The surface we are looking at is a mostly helical patch on an MmcQ-like protein from Bacteroidota. It mixes tyrosines, threonines and aliphatic side chains with several charged ones, and our binder, a nanobody of 121 residues, covers it with all three CDR loops.

Here is the target: MDIESLCDYAGSFKYVEQDFPFGEEVLVFKVGGKIFLLVSLDSYDGFNVKCDPEYALTLRETYSGIQPGYHMNKKHWNTINIHADVTIPLMQELIRHSYELVFQSLTKKVKEALASAG

And here is the starting nanobody: QVQLQESGGGLVQAGGSLRLSCAASRSNVRIVEMNWYRQPPGMQRELVATIFRPGGTYYADSVKGRFTISRDRARNTVYLQMNSLKPEDTGVYYCNAIILDLITRRSADYWGQGTQVTVSS

A model of the two together, with the target as the first chain:
Amino acid sequence: MDIESLCDYAGSFKYVEQDFPFGEEVLVFKVGGKIFLLVSLDSYDGFNVKCDPEYALTLRETYSGIQPGYHMNKKHWNTINIHADVTIPLMQELIRHSYELVFQSLTKKVKEALASAG
Amino acid sequence: QVQLQESGGGLVQAGGSLRLSCAASRSNVRIVEMNWYRQPPGMQRELVATIFRPGGTYYADSVKGRFTISRDRARNTVYLQMNSLKPEDTGVYYCNAIILDLITRRSADYWGQGTQVTVSS
Repeated sequence: MDIESLCDYAGSFKYVEQDFPFGEEVLVFKVGGKIFLLVSLDSYDGFNVKCDPEYALTLRETYSGIQPGYHMNKKHWNTINIHADVTIPLMQELIRHSYELVFQSLTKKVKEALASAG
Repeated sequence: QVQLQESGGGLVQAGGSLRLSCAASRSNVRIVEMNWYRQPPGMQRELVATIFRPGGTYYADSVKGRFTISRDRARNTVYLQMNSLKPEDTGVYYCNAIILDLITRRSADYWGQGTQVTVSS
């Protein structure tokens, strides 16, 4: 999955914003002010996504290309290696899964504000 | 050690519907994802649909809006509802599962033997 395809997919969800809070080499995707995807642009070898803790452990045991999140909470974050055994459908699902978890974690007020602003 | 059994294939006219089933024969495993593949005559096997462990789904562009993957967790069974069938959908349909063995902590993929789907014009 090349960087353009990743960005197109991650940007396809509702209310998604891009940001560079850690400098120009690290792109993040946010919803309601919270990060759901983080990718290094300097050397694009993978990306970081939030994941249900039990699913995260299962994935790490199943795929060599899935490891505990780098610089993120290891309980809830995985790093996905784009050059290993993770298929494009699974990469897409893990991005979608992360978006859904982060969106669900938003307060009712934040969700209503997003819906009003369009 | 895990056996997958497909059923529900057959001959159907274009515009018709079929429902495929895939039953897994074993407990003590963790199913990470279930897939349907198809092999058209004289062509390579291609991914049709996936259901992931948390319930997310994936569809090939050629079947989006016509096919629906679903599961019955109690029966360890995955279904593929195929509507608005076209002659291009003809092929052998295979069930595939990525399974983590809870005793050995190793994963492998398992394949069924396939079920023929033929869509006539």

Every structure is modelled, and every effect rests on how a prediction rates the interface, with nothing measured. Numbering runs sequentially along each chain, without an antibody scheme. Edits are always in the binder, and each mutant is built on and compared with the best design so far, which we call the template.

We begin in CDR2 with p.Pro54Leu + p.Tyr58Trp. Pro54 rests on the target's Tyr55 and His97, and Tyr58 on its Pro89. Computed binding goes up, and this mutant becomes the template. Leu54 lies against target Asp52 and Tyr55, while Trp58 stays on Pro89 and adds a hydrogen bond to target Gln92. The indole plausibly offers both a broad face and a donor, but we cannot divide the credit between the edits.

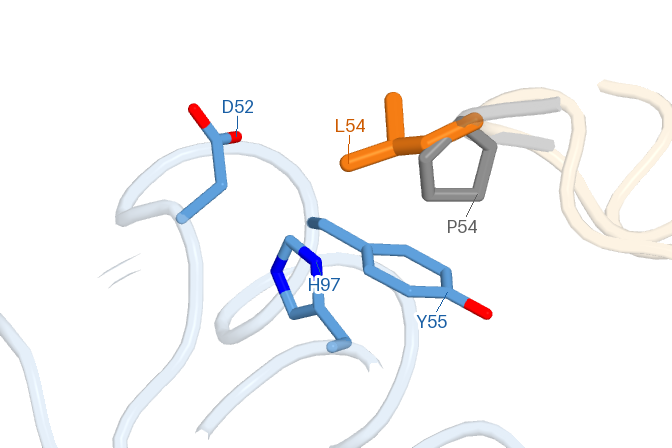
Here is p.Pro54Leu, with the old side chain gray, the new one orange, and target Asp52, Tyr55 and His97 blue. The close-ups each come from a single predicted structure, whose polar contacts are dashed; the text goes by what most predictions agree on, which may be fewer bonds.

Next is p.Phe52Arg, which replaces a CDR2 ring lying on target Pro89, Leu90 and Glu93. The edit is predicted to be severely damaging. The mutant has no reliable placement, so we cannot read its contacts. Arginine might have paired with Glu93, but this largely nonpolar spot seems to need the phenyl ring.

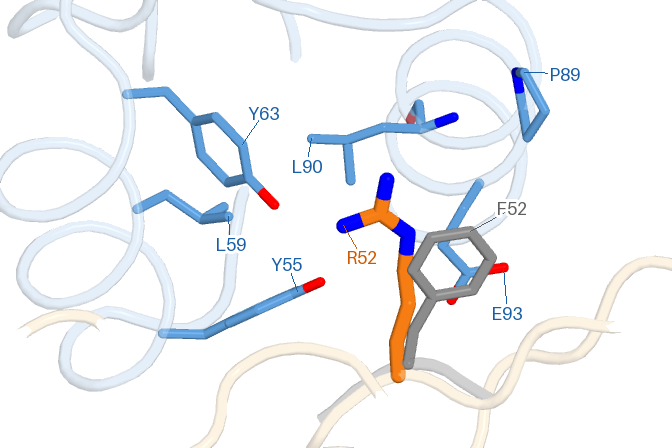
The p.Phe52Arg mutant is laid onto the earlier pose, with target Tyr55, Leu59, Tyr63, Pro89, Leu90 and Glu93.

One position along, p.Arg53Leu removes a side chain that leans on target Tyr55 and forms a salt bridge with target Glu54. This is predicted to strengthen binding, and Leu53 joins the template. It touches Tyr55 and Thr58 of the target, and the binder's Val32 now reaches target Tyr63. Closer packing probably outweighs the lost charge pair.

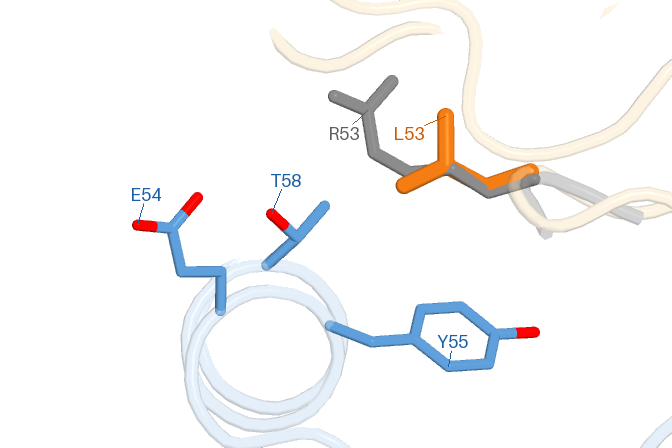
We see p.Arg53Leu beside target Glu54, Tyr55 and Thr58.

Now take p.Phe52Leu + p.Leu53Ser, changing the contact with target Pro89, Leu90 and Glu93 together with the one on Tyr55 and Thr58. Computed binding goes down sharply. The model cannot settle on a complex. Both side chains shrink, so lost nonpolar surface is a likely cause, though either edit could be responsible.

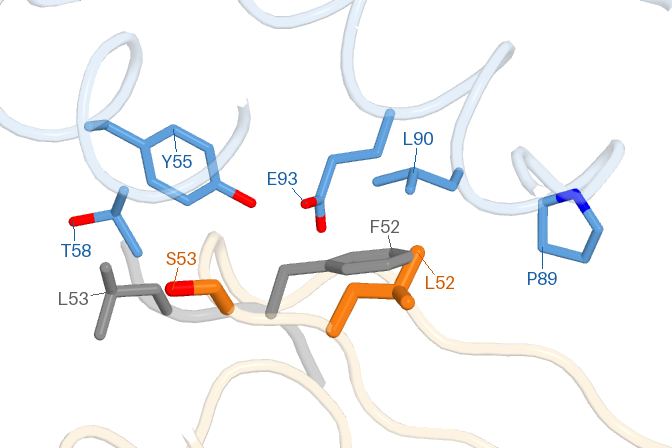
This view shows p.Phe52Leu + p.Leu53Ser with target Tyr55, Thr58, Pro89, Leu90 and Glu93.

In p.Val32Ala + p.Leu100Ala, we change a CDR1 valine touching target Thr58, Thr62 and Tyr63, and a CDR3 leucine resting on target Glu61. The pair is predicted to weaken binding greatly. Ala32 keeps only Thr62. Ala100 touches Glu61 and Thr62, and the binder's Leu102 gains contact with Glu61, but its Arg105 loses a salt bridge to that glutamate. The alanines may leave the helix poorly covered, although we cannot separate their effects.

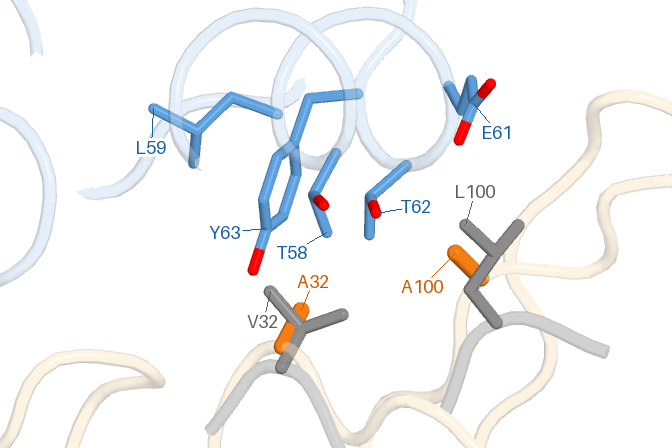
The edits p.Val32Ala + p.Leu100Ala appear with target Thr58, Leu59, Glu61, Thr62 and Tyr63.

What about p.Leu100Phe, exchanging the leucine on target Glu61 for a ring? Computed binding goes down. Phe100 still meets Glu61 but finds no new partner, and the binder's Ser107 loses its hydrogen bond to the backbone of target Thr62. The ring may be too bulky for CDR3 to sit as before.

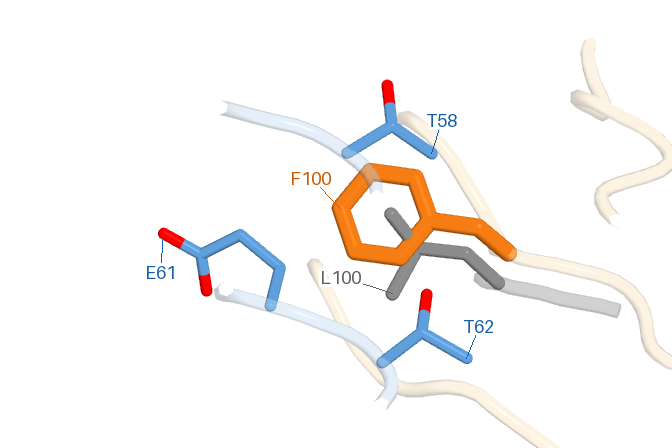
Target Thr58, Glu61 and Thr62 accompany p.Leu100Phe.

With p.Trp58Ser + p.Leu100Tyr, we replace the tryptophan on target Pro89 and Gln92, and again the leucine on Glu61. The combination is predicted to be damaging. Ser58 keeps Pro89 but loses the Gln92 bond, while Tyr100 touches target Thr58 and Glu61. Elsewhere, binder Arg30, Leu53 and Leu54 gain contacts, but Leu54 leaves target Asp52, and both the Arg105 salt bridge and the Ser107 backbone bond disappear. This fits a poor welcome for rings at position 100, though losing the indole could also contribute.

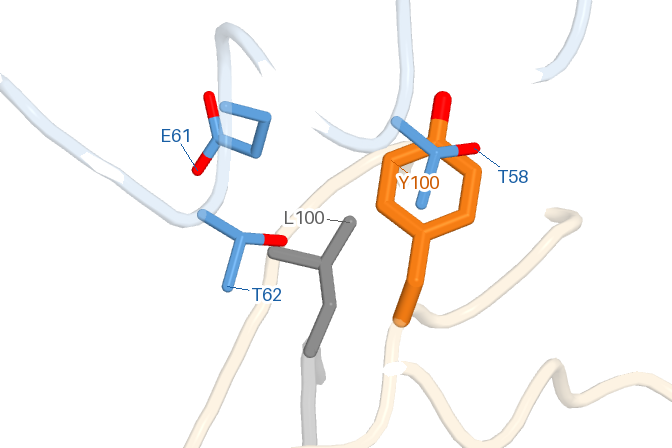
Of the two edits, p.Leu100Tyr is shown, with target Thr58, Glu61 and Thr62.

Staying with the leucine on target Glu61, we come to p.Leu100Asp. Here computed binding goes down steeply. Asp100 puts its carboxylate close to that of Glu61, and repulsion between the two is the natural inference.

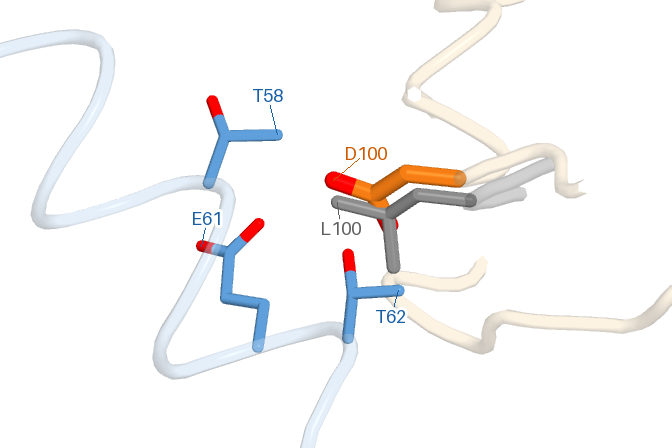
This is p.Leu100Asp near target Thr58, Glu61 and Thr62.

The next mutant is p.Arg30Lys + p.Leu53Glu. Arg30, in CDR1, lies against target Thr58 and hydrogen-bonds to it, while Leu53 touches target Tyr55 and Thr58. These edits are predicted to be tolerated, and the template stays. Lys30 retains just the hydrogen bond, Glu53 retains just Tyr55, and binder Leu54 slips off target Asp52. Position 53 apparently need not be hydrophobic, so leucine's earlier gain may owe something to removing arginine.

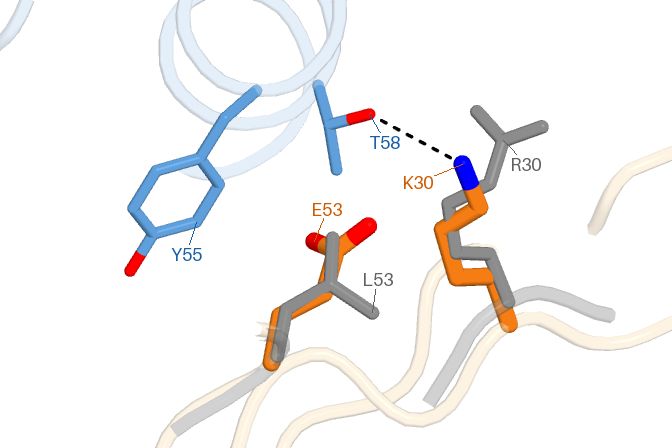
Target Tyr55 and Thr58 are drawn with p.Arg30Lys + p.Leu53Glu.

Consider p.Glu33Gly + p.Ile98Val. Glu33, in CDR1, hydrogen-bonds to target Tyr63, and Ile98, in CDR3, only grazes target Thr62 and Tyr63. Computed binding is essentially unchanged, so neither edit is kept. Gly33 has no lasting contact, Val98 remains marginal, and binder Val32 loses Tyr63. The glutamate's hydrogen bond seems dispensable, at least in this pairing.

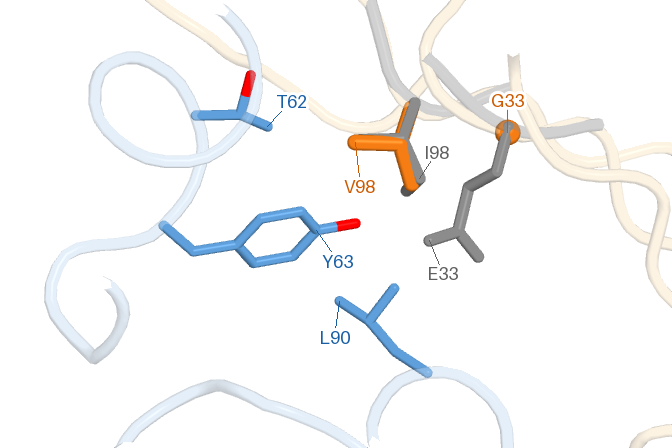
Here p.Glu33Gly + p.Ile98Val is seen with target Thr62, Tyr63 and Leu90.

Then comes p.Arg30Asp + p.Phe52Tyr, altering the arginine on target Thr58 and the ring on target Pro89, Leu90 and Glu93. The prediction is that binding weakens drastically. Asp30 makes no stable contact. Tyr52 keeps Leu90 and Glu93 and hydrogen-bonds to the Leu90 backbone, but gives up Pro89. Binder Trp58 also loses its bond to Gln92, and Leu100 leaves Glu61. The hydroxyl may displace the ring, or the aspartate may suit this acidic neighborhood poorly; this mutant cannot tell us which.

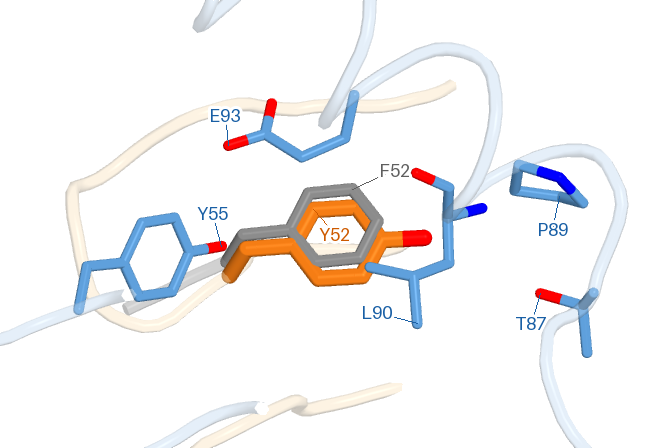
This close-up shows p.Phe52Tyr with target Tyr55, Thr87, Pro89, Leu90 and Glu93.

We return to the leucine on target Glu61 with p.Leu100Asn. It is predicted to be tolerated, with no gain to carry forward. Asn100 only brushes Glu61 and Thr62, and binder Ser107 trades its bond to the Thr62 backbone for another hydrogen bond to that residue. Asparagine is nearly the shape of aspartate, so the contrast points to charge as aspartate's problem.

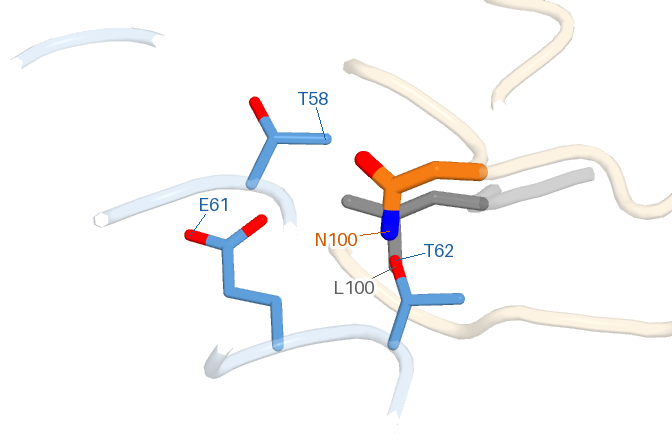
The edit p.Leu100Asn is pictured with target Thr58, Glu61 and Thr62.

Further along CDR3, p.Ser107Pro replaces the serine that touches target Thr62 and hydrogen-bonds to its backbone. The edit is predicted to be advantageous, and it enters the template. Pro107 rests on Thr62 without the hydrogen bond, and binder Leu100 now also reaches target Thr58. Perhaps a larger side chain seats the loop better than serine does.

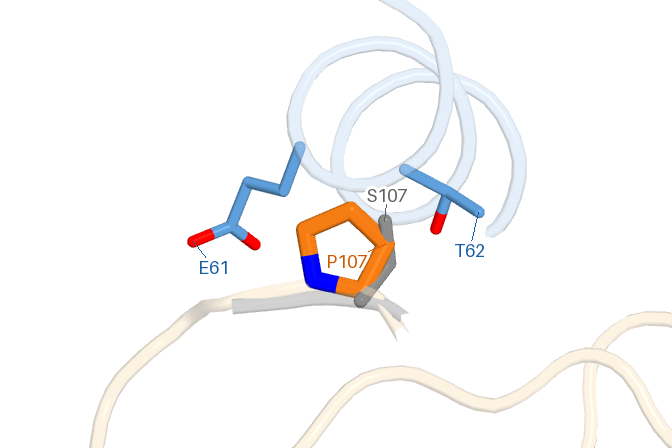
We see p.Ser107Pro alongside target Glu61 and Thr62.

Back in CDR1, p.Glu33Tyr changes the glutamate bonded to target Tyr63. Computed binding goes down by a wide margin. Tyr33 both hydrogen-bonds to Tyr63 and lies against it, while binder Val32 loses that contact. The contacts do not explain this, since the glycine mutant lost the same Val32 contact at little cost. Crowding by the ring is one possibility.

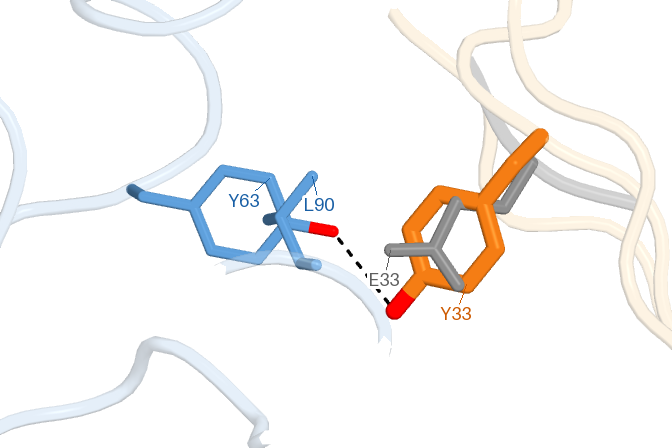
Target Tyr63 and Leu90 are shown with p.Glu33Tyr.

Now p.Pro107Arg exchanges the proline on target Thr62 for a long, charged side chain. Computed binding holds about level, and proline stays. Arg107 touches target Thr62 and Tyr63 and forms a salt bridge with Asp85. Those additions may merely offset the cost of ordering a flexible chain; proline is evidently not the only option here.

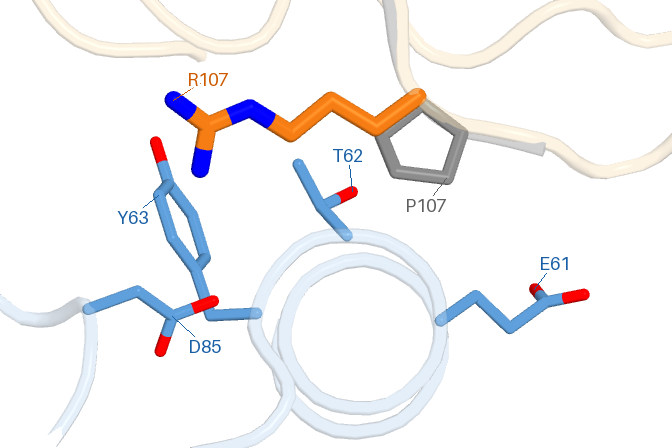
This view places p.Pro107Arg among target Glu61, Thr62, Tyr63 and Asp85.

With p.Phe52Pro, we revisit the ring on target Pro89, Leu90 and Glu93. This edit is predicted to be highly damaging. No dependable binding arrangement emerges. Proline lacks the reach of phenylalanine and may also distort CDR2.

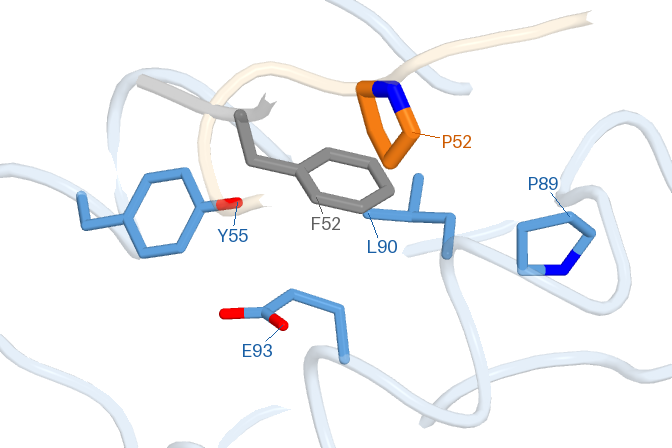
Here is p.Phe52Pro with target Tyr55, Pro89, Leu90 and Glu93.

We also have p.Arg30Lys on its own, at the arginine that touches and hydrogen-bonds to target Thr58. The swap is predicted to be tolerated and is not adopted. Lys30 preserves both interactions, suggesting that either long, basic side chain can do this job.

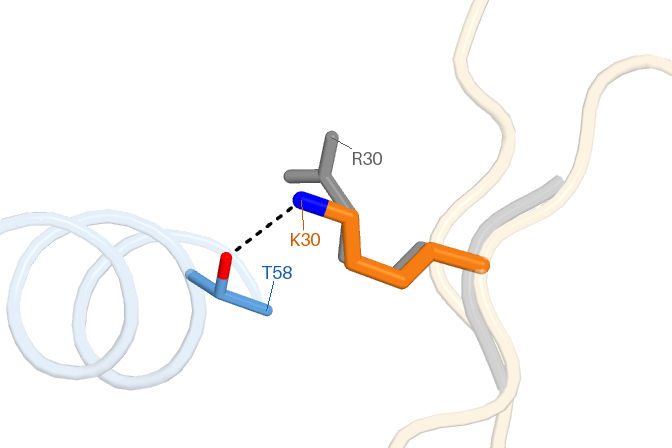
The edit p.Arg30Lys appears beside target Thr58.

In CDR3, p.Arg105Ser removes the arginine that forms a salt bridge with target Glu61. Computed binding hardly moves, and the template keeps arginine. Ser105 scarcely reaches Glu61. The bridge probably contributes little, as is common for charge pairs exposed to water.

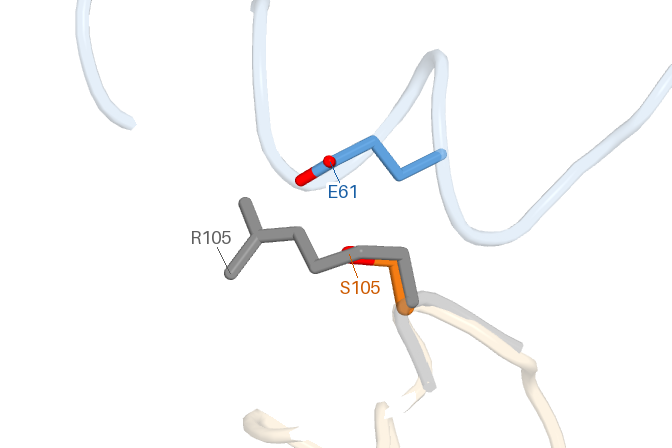
We see p.Arg105Ser with target Glu61.

The best design overall therefore carries p.Arg53Leu + p.Pro54Leu + p.Tyr58Trp + p.Ser107Pro. Its modelled interface is confident, and it is predicted to bind far better than the starting nanobody.

Its sequence is: QVQLQESGGGLVQAGGSLRLSCAASRSNVRIVEMNWYRQPPGMQRELVATIFLLGGTWYADSVKGRFTISRDRARNTVYLQMNSLKPEDTGVYYCNAIILDLITRRPADYWGQGTQVTVSS

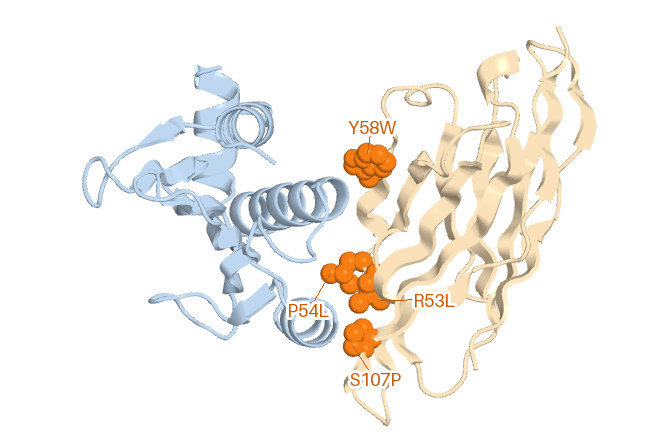
The whole final complex has the target in pale blue, the binder in pale orange, and the side chains that differ from the start as orange spheres.

So what does this target want? Above all, the predictions favor phenylalanine at binder position 52, over target Pro89, Leu90 and Glu93. Every mutant that replaces it fares far worse, though only arginine and proline are tried alone. Around it, they favor leucines at 53 and 54 against target Tyr55, with glutamate apparently acceptable at 53, and tryptophan at 58 reaching target Pro89 and Gln92. Leu54 and Trp58 are supported only as a pair.

Along the target helix bearing Thr58, Glu61 and Thr62, the predictions favor arginine or lysine at binder position 30, a medium-sized neutral residue such as leucine or asparagine at 100, and proline or arginine over serine at 107. Val32 is worth keeping, although its role is never isolated. They argue against a ring at 100, tyrosine at 33, and especially aspartate next to target Glu61. Salt bridges can be added or removed here with little predicted effect, so the predictions favor attending first to side chains that fit the surface.